# Fitting a minibinder to a cupin surface

The site on this Cupin type-2 domain-containing protein poses a mixed chemical problem. Arginines and lysines lie close to acidic residues, with aromatic and aliphatic side chains among them. A binder has to cover the greasy patches while giving any polar group it buries a replacement for the water it loses.

Target sequence: MQKINSDSLKPRRWRSPKRKYGASLQELSVALGRDDKSTDLLARHPFDVSIVTLAPGQTFCPLHAHDAQWEFYHVIAGQGVAREIESETKVGPGDAFLFRPGEAHQLRNDSDTDFIYYVIADNPVSDHAYYPDSKKWIVSQPEQQLIRSEPIDYFDGEE

Starting minibinder, 64 residues: SIMLDFAMRPAREMMAEAGMPDATYENVFRVYVAPDGRQRLLITQYATDPDGNRTERKEVFPVR

In silico complex, binder last:
């Protein structure tokens, strides 16, 4: 059995260049040896587990939807907002919720205290994400990149 | 992934290279299009030691 206590994990902070997005993270599964680049389940782990802290006014990341990944949430302390395309839901301690593939979501702290939650995701070996607010994708093949889509004829460029 | 692994993994590598396990880290990441048309990840990492000394490191990575 490998064991850690989350109190032994110094939080890792990140932010966007203009500070619109940011969080503090304690990456539990990474600390237990998860290798996110591996396709071997023993190394990759079947799921990713982190504790997220959003300080007052923080938004975790842009609204996005995964093609394959499932995300499960359980609120430890504080309160915040779970935003979807057409709705927002207030969430607080003890609430559990999940987002299935294709379900766009964004978490933010609209309160004056820290908003703290577990997030658990499965680890599909292939995935991509869509960002509805900016209408862009992150794709992994042929290389990982951020792109905008343009609907085109199937045979355009093929014949 | 919960966070974009393409940014969090290089940030962890930078933290390990810094060799300051008692420091508090803040990472700012930016994805941009370089002159060659390829996207690059810029990470600016701030480390603050227990005495309050703050250092800054910048590295550029492929987006992976």

All structures and binding outcomes here are computational estimates, and none has been measured. Each mutant carries one edit to the parent sequence, meaning the best binder design up to that point.

## The binder's strands and helix

The edit R30D, in the binder's first strand, leaves predicted affinity about the same. Arginine and aspartate both rest against target P17, so this contact seems indifferent to a reversal of charge. The parent sequence keeps R30.

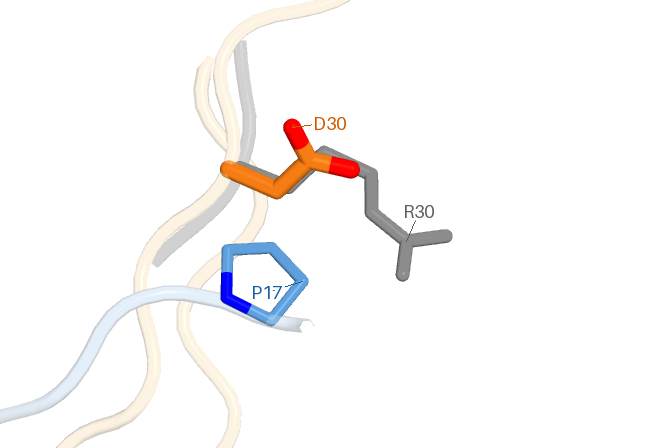
R30D beside target P17, with the old side chain in gray, the new one in orange and the target in blue. Dashes in these pictures mark polar contacts in a single prediction; the text follows the consensus of the predictions, so the two can differ.

In the helix, R9K ranks about level with the parent sequence and is not kept. Arginine lies against the like-charged target K37, whereas lysine forms a salt bridge with target D35. Backbone hydrogen bonds appear elsewhere, but binder D5 loses its salt bridge to target R34, so gains and losses may cancel.

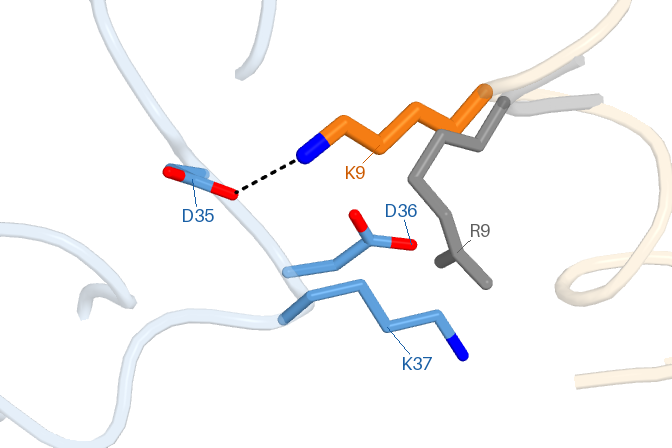
R9K with target D35, D36 and K37.

Q39N, in the second strand, is predicted to bind better. Asparagine, one methylene shorter, gives up packing against target L146 but still touches target Q145 and hydrogen-bonds to the L146 backbone. The backbones of binder G37, F29 and P21 gain hydrogen bonds to target Q145, R15 and K10, respectively. The shorter side chain may let the chains settle closer together. This mutant becomes the parent sequence.

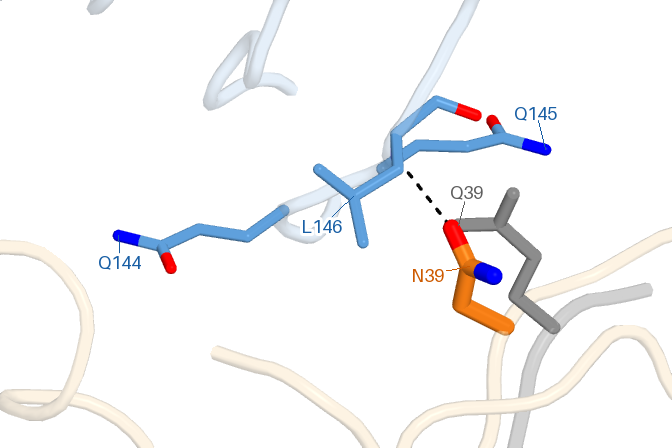
Q39N with target Q144, Q145 and L146.

## The N-terminal region and first strand

S1E makes no real difference to the ranking. Serine only grazes target D48 and F60, while glutamate lies against target F60 and E71 and makes a backbone hydrogen bond to target H64. Repulsion from E71 may offset the added contact, and the binder keeps S1.

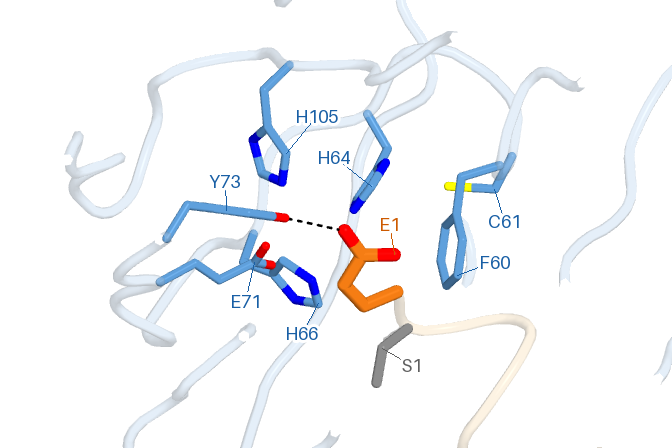
S1E among target residues including F60, H64, H66 and E71.

With F29S, in the first strand, predicted affinity falls sharply. Phenylalanine packs against target W14 while its backbone pairs with that of target R15. The mutant cannot be placed reliably on the target and is discarded. Serine could in principle make the same backbone bond, which points to the missing aromatic ring as the likely cause.

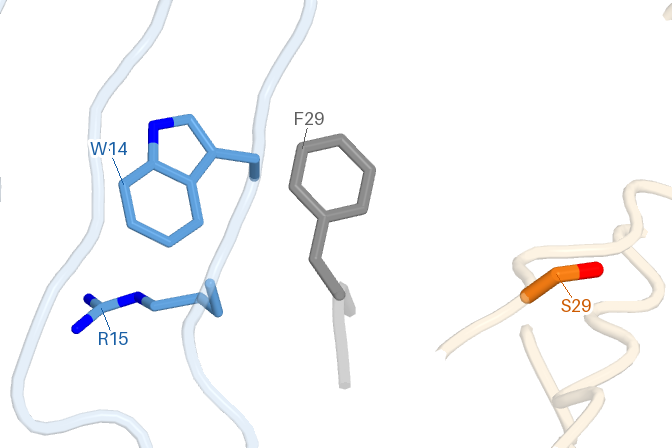
F29S laid onto the parent's pose, with target W14 and R15.

The helix mutant L4M is about as likely to bind as the parent sequence, by the model. Leucine sits against target W14 and methionine hardly reaches it, while binder N27 loses a hydrogen bond to the backbone of target R13. This contact with W14 appears to matter less than the one made by binder F29. Leucine stays.

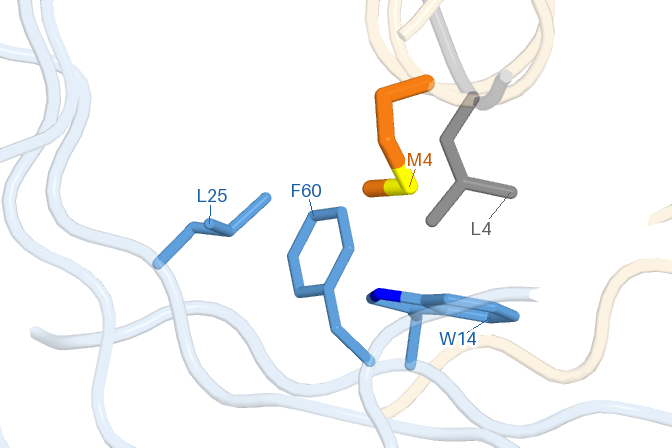
L4M with target W14, L25 and F60.

E26W, in the first strand, ranks far lower and is dropped. Glutamate lies along target R13 and forms a salt bridge with target R19. The model finds no convincing bound arrangement for the mutant, so there are no new contacts to read. Lost charge, added bulk or both could be responsible.

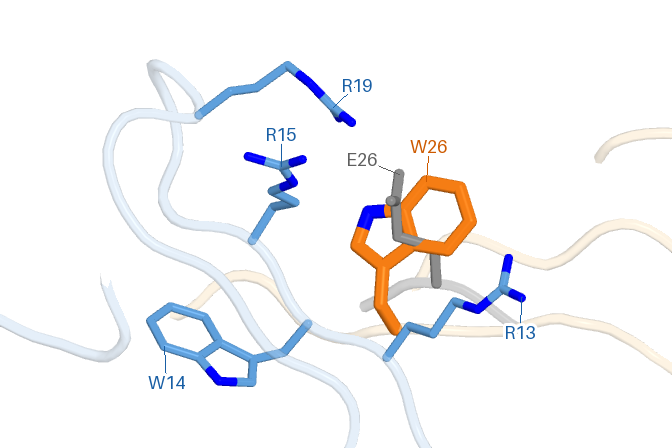
E26W laid onto the parent's pose, with target R13, W14, R15 and R19.

## The second strand and the loops

N39Y is predicted to bind worse, so asparagine remains. Tyrosine keeps the hydrogen bond to the target L146 backbone and packs against both Q145 and L146. However, binder V31 loses contact with L146, and binder G37 loses its backbone bond to Q145. That bond is also absent with glutamine, suggesting that larger side chains here hold the neighboring backbone away.

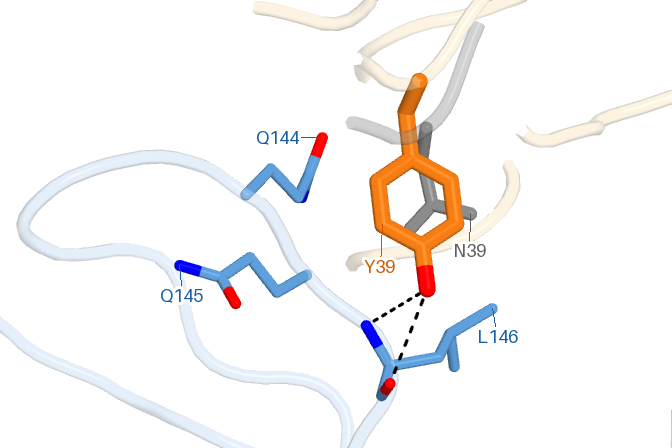
N39Y with target Q144, Q145 and L146.

The loop edit A23Y leaves the ranking essentially unchanged and is set aside. Alanine and tyrosine both merely brush target K10, so the ring apparently finds little to cover.

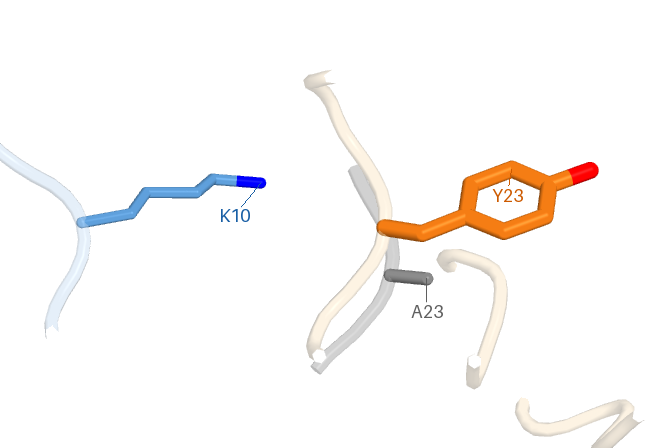
A23Y beside target K10.

At the C-terminus, R64K has no clear effect on predicted affinity. Arginine sits near the positive charge of target K37, whereas lysine just skims target Q144, and binder M3 gains contact with target H64. A chain end is often mobile and solvated, which may make that repulsion cheap. The edit is not carried forward.

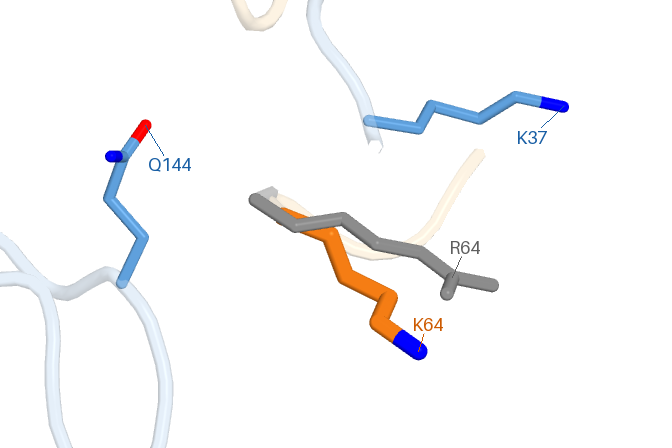
R64K with target K37 and Q144.

## Around target Q144 and along the binder helix

V31W, in the first strand, ranks alongside the parent sequence. Valine touches target L146, and tryptophan extends that contact to target I138, Q144 and Q145. In exchange, binder G37 and N39 lose their hydrogen bonds to the target, and binder F6 leaves Q144. The extra packing seems to come at the neighbors' expense, and valine is retained.

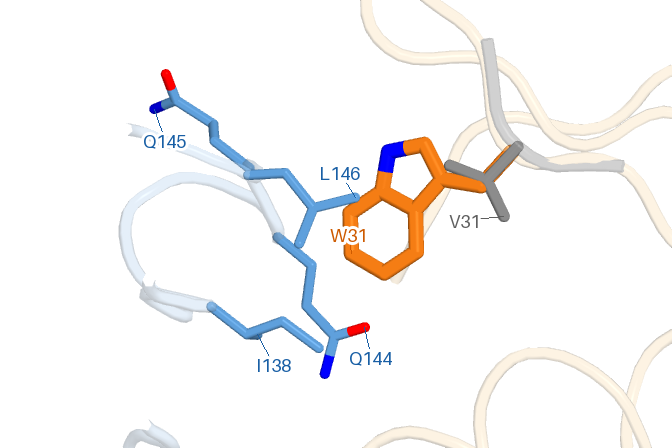
V31W with target I138, Q144, Q145 and L146.

Predicted affinity holds steady with F6Y in the helix. Both rings contact target I138 and Q144, and tyrosine adds a hydrogen bond to Q144. Binder I2 and M3 gain packing, while binder V31 loses it. A new hydrogen bond may be worth little when it replaces one to water. The parent sequence keeps F6.

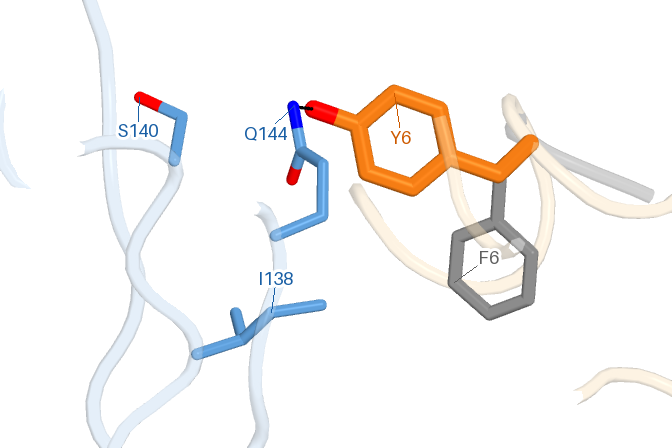
F6Y with target I138, S140 and Q144.

R9S is predicted to bind about as well as the parent sequence and is not adopted. In the current parent, arginine forms a salt bridge with target D36 and touches target K37, and serine keeps only the latter contact. Among other shifts, binder E13 gains a salt bridge to K37, perhaps compensating. With lysine also tolerated, position 9 appears undemanding.

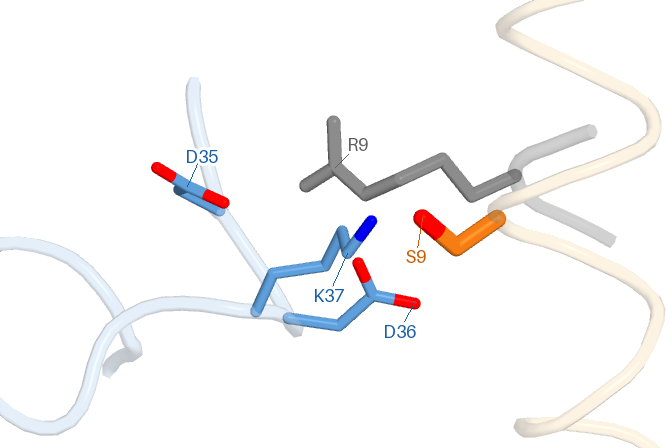
R9S with target D35, D36 and K37.

V63Q, near the C-terminus, is less likely to bind, by the model. Valine rests on target Q144 and pairs with it backbone to backbone, whereas glutamine makes no lasting contact with the target. Branched valine favors an extended backbone and may hold this tail in place, so it stays.

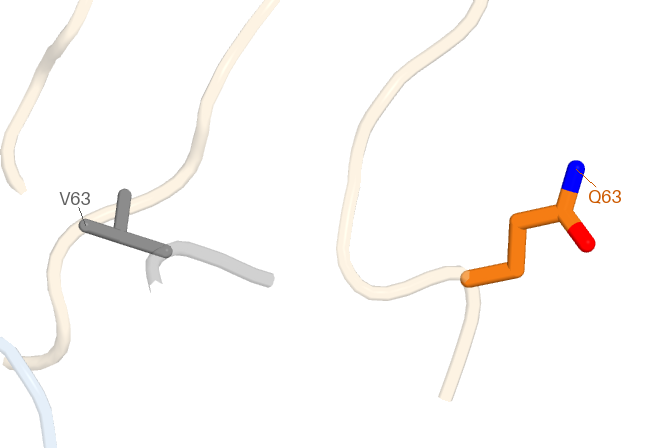
V63Q, with the old binder laid onto the new pose and no target residue close enough to be drawn.

At the start of the helix, I2V ranks about the same and is not taken up. Isoleucine contacts target H66 and E71, while the shorter valine has no consistent partner. Those contacts seem to contribute little.

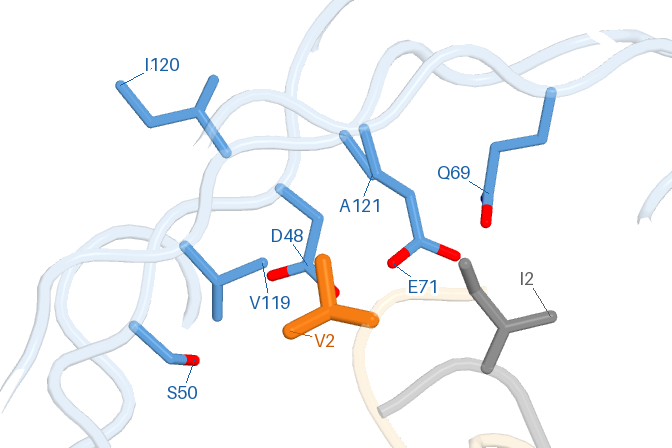
I2V with target residues including D48, E71, V119 and A121.

## The start of the first strand

Predicted affinity falls with E26I, and the parent sequence keeps glutamate. Isoleucine preserves the packing against target R13 but cannot form the salt bridge to target R19, and binder G37 loses its bond to target Q145. Both uncharged replacements rank lower, which suggests that the charge matters. Tryptophan's bulk may explain its steeper drop.

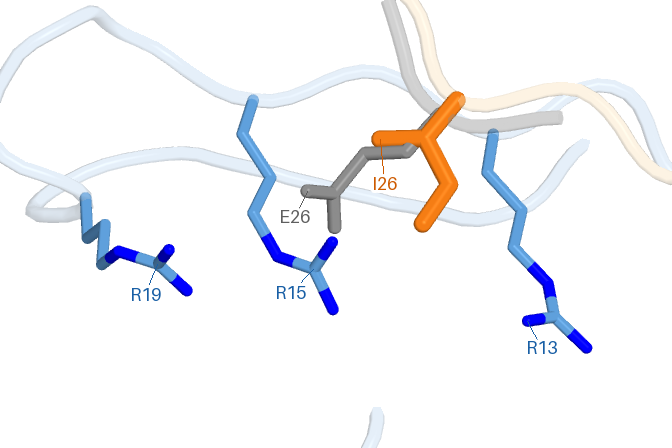
E26I with target R13, R15 and R19.

The T24D mutant ranks higher and is carried forward. Threonine has only a glancing contact with target R13, whereas aspartate forms a salt bridge with target K10. Nearby contacts reorganize around target R12: the binder P21 backbone switches to it from K10, the binder A23 backbone also bonds to it, and binder Y25 packs against it. The binder's own R12 no longer presses on this like-charged residue. The new ion pair and the better setting for the target's arginine may both contribute.

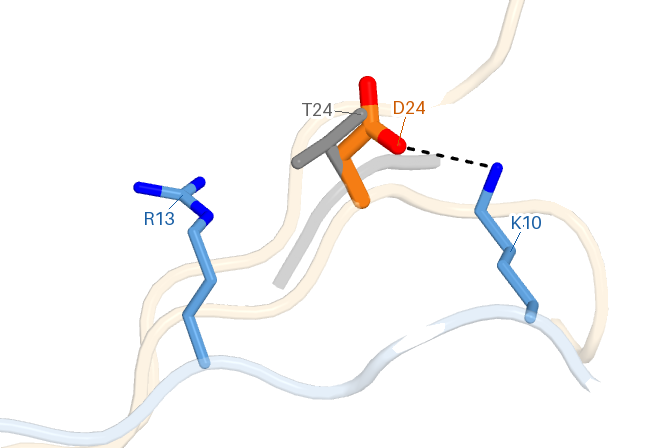
T24D with target K10 and R13.

## The whole interface

The best design combines Q39N and T24D. It ranks far higher than the starting design, and its interface is predicted with confidence.

Final sequence: SIMLDFAMRPAREMMAEAGMPDADYENVFRVYVAPDGRNRLLITQYATDPDGNRTERKEVFPVR

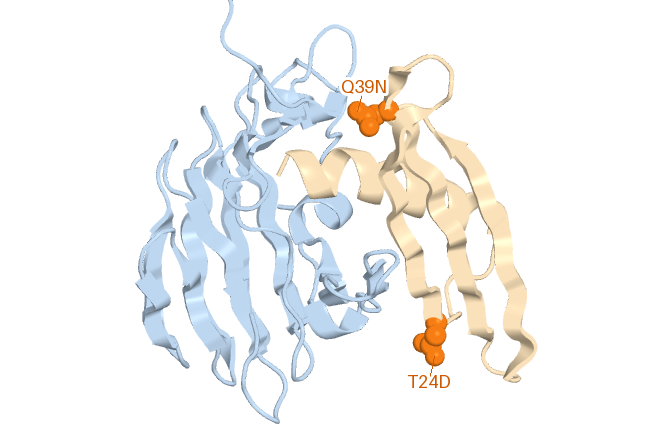
The final complex, with the target in pale blue, the binder in pale orange and the side chains changed by T24D and Q39N as orange spheres.

The predictions favor a binder strand that pairs with the backbone of target R13 and R15 through binder N27 and F29. Along this strand they favor acids at positions 24 and 26, facing target K10 and the arginines R13, R15 and R19, and an aromatic ring at 29 against target W14. Beside target Q144 to L146, they prefer compact side chains that leave room for backbone hydrogen bonds, namely asparagine at binder position 39 and valine at 63.

The tested helix positions and the terminal residues are more forgiving, and extra contact alone does not reliably raise predicted affinity. The changes to avoid, by the model, are a hydrophobic residue in place of binder E26, a small polar one in place of F29, a bulky ring at 39 and a long polar side chain at 63.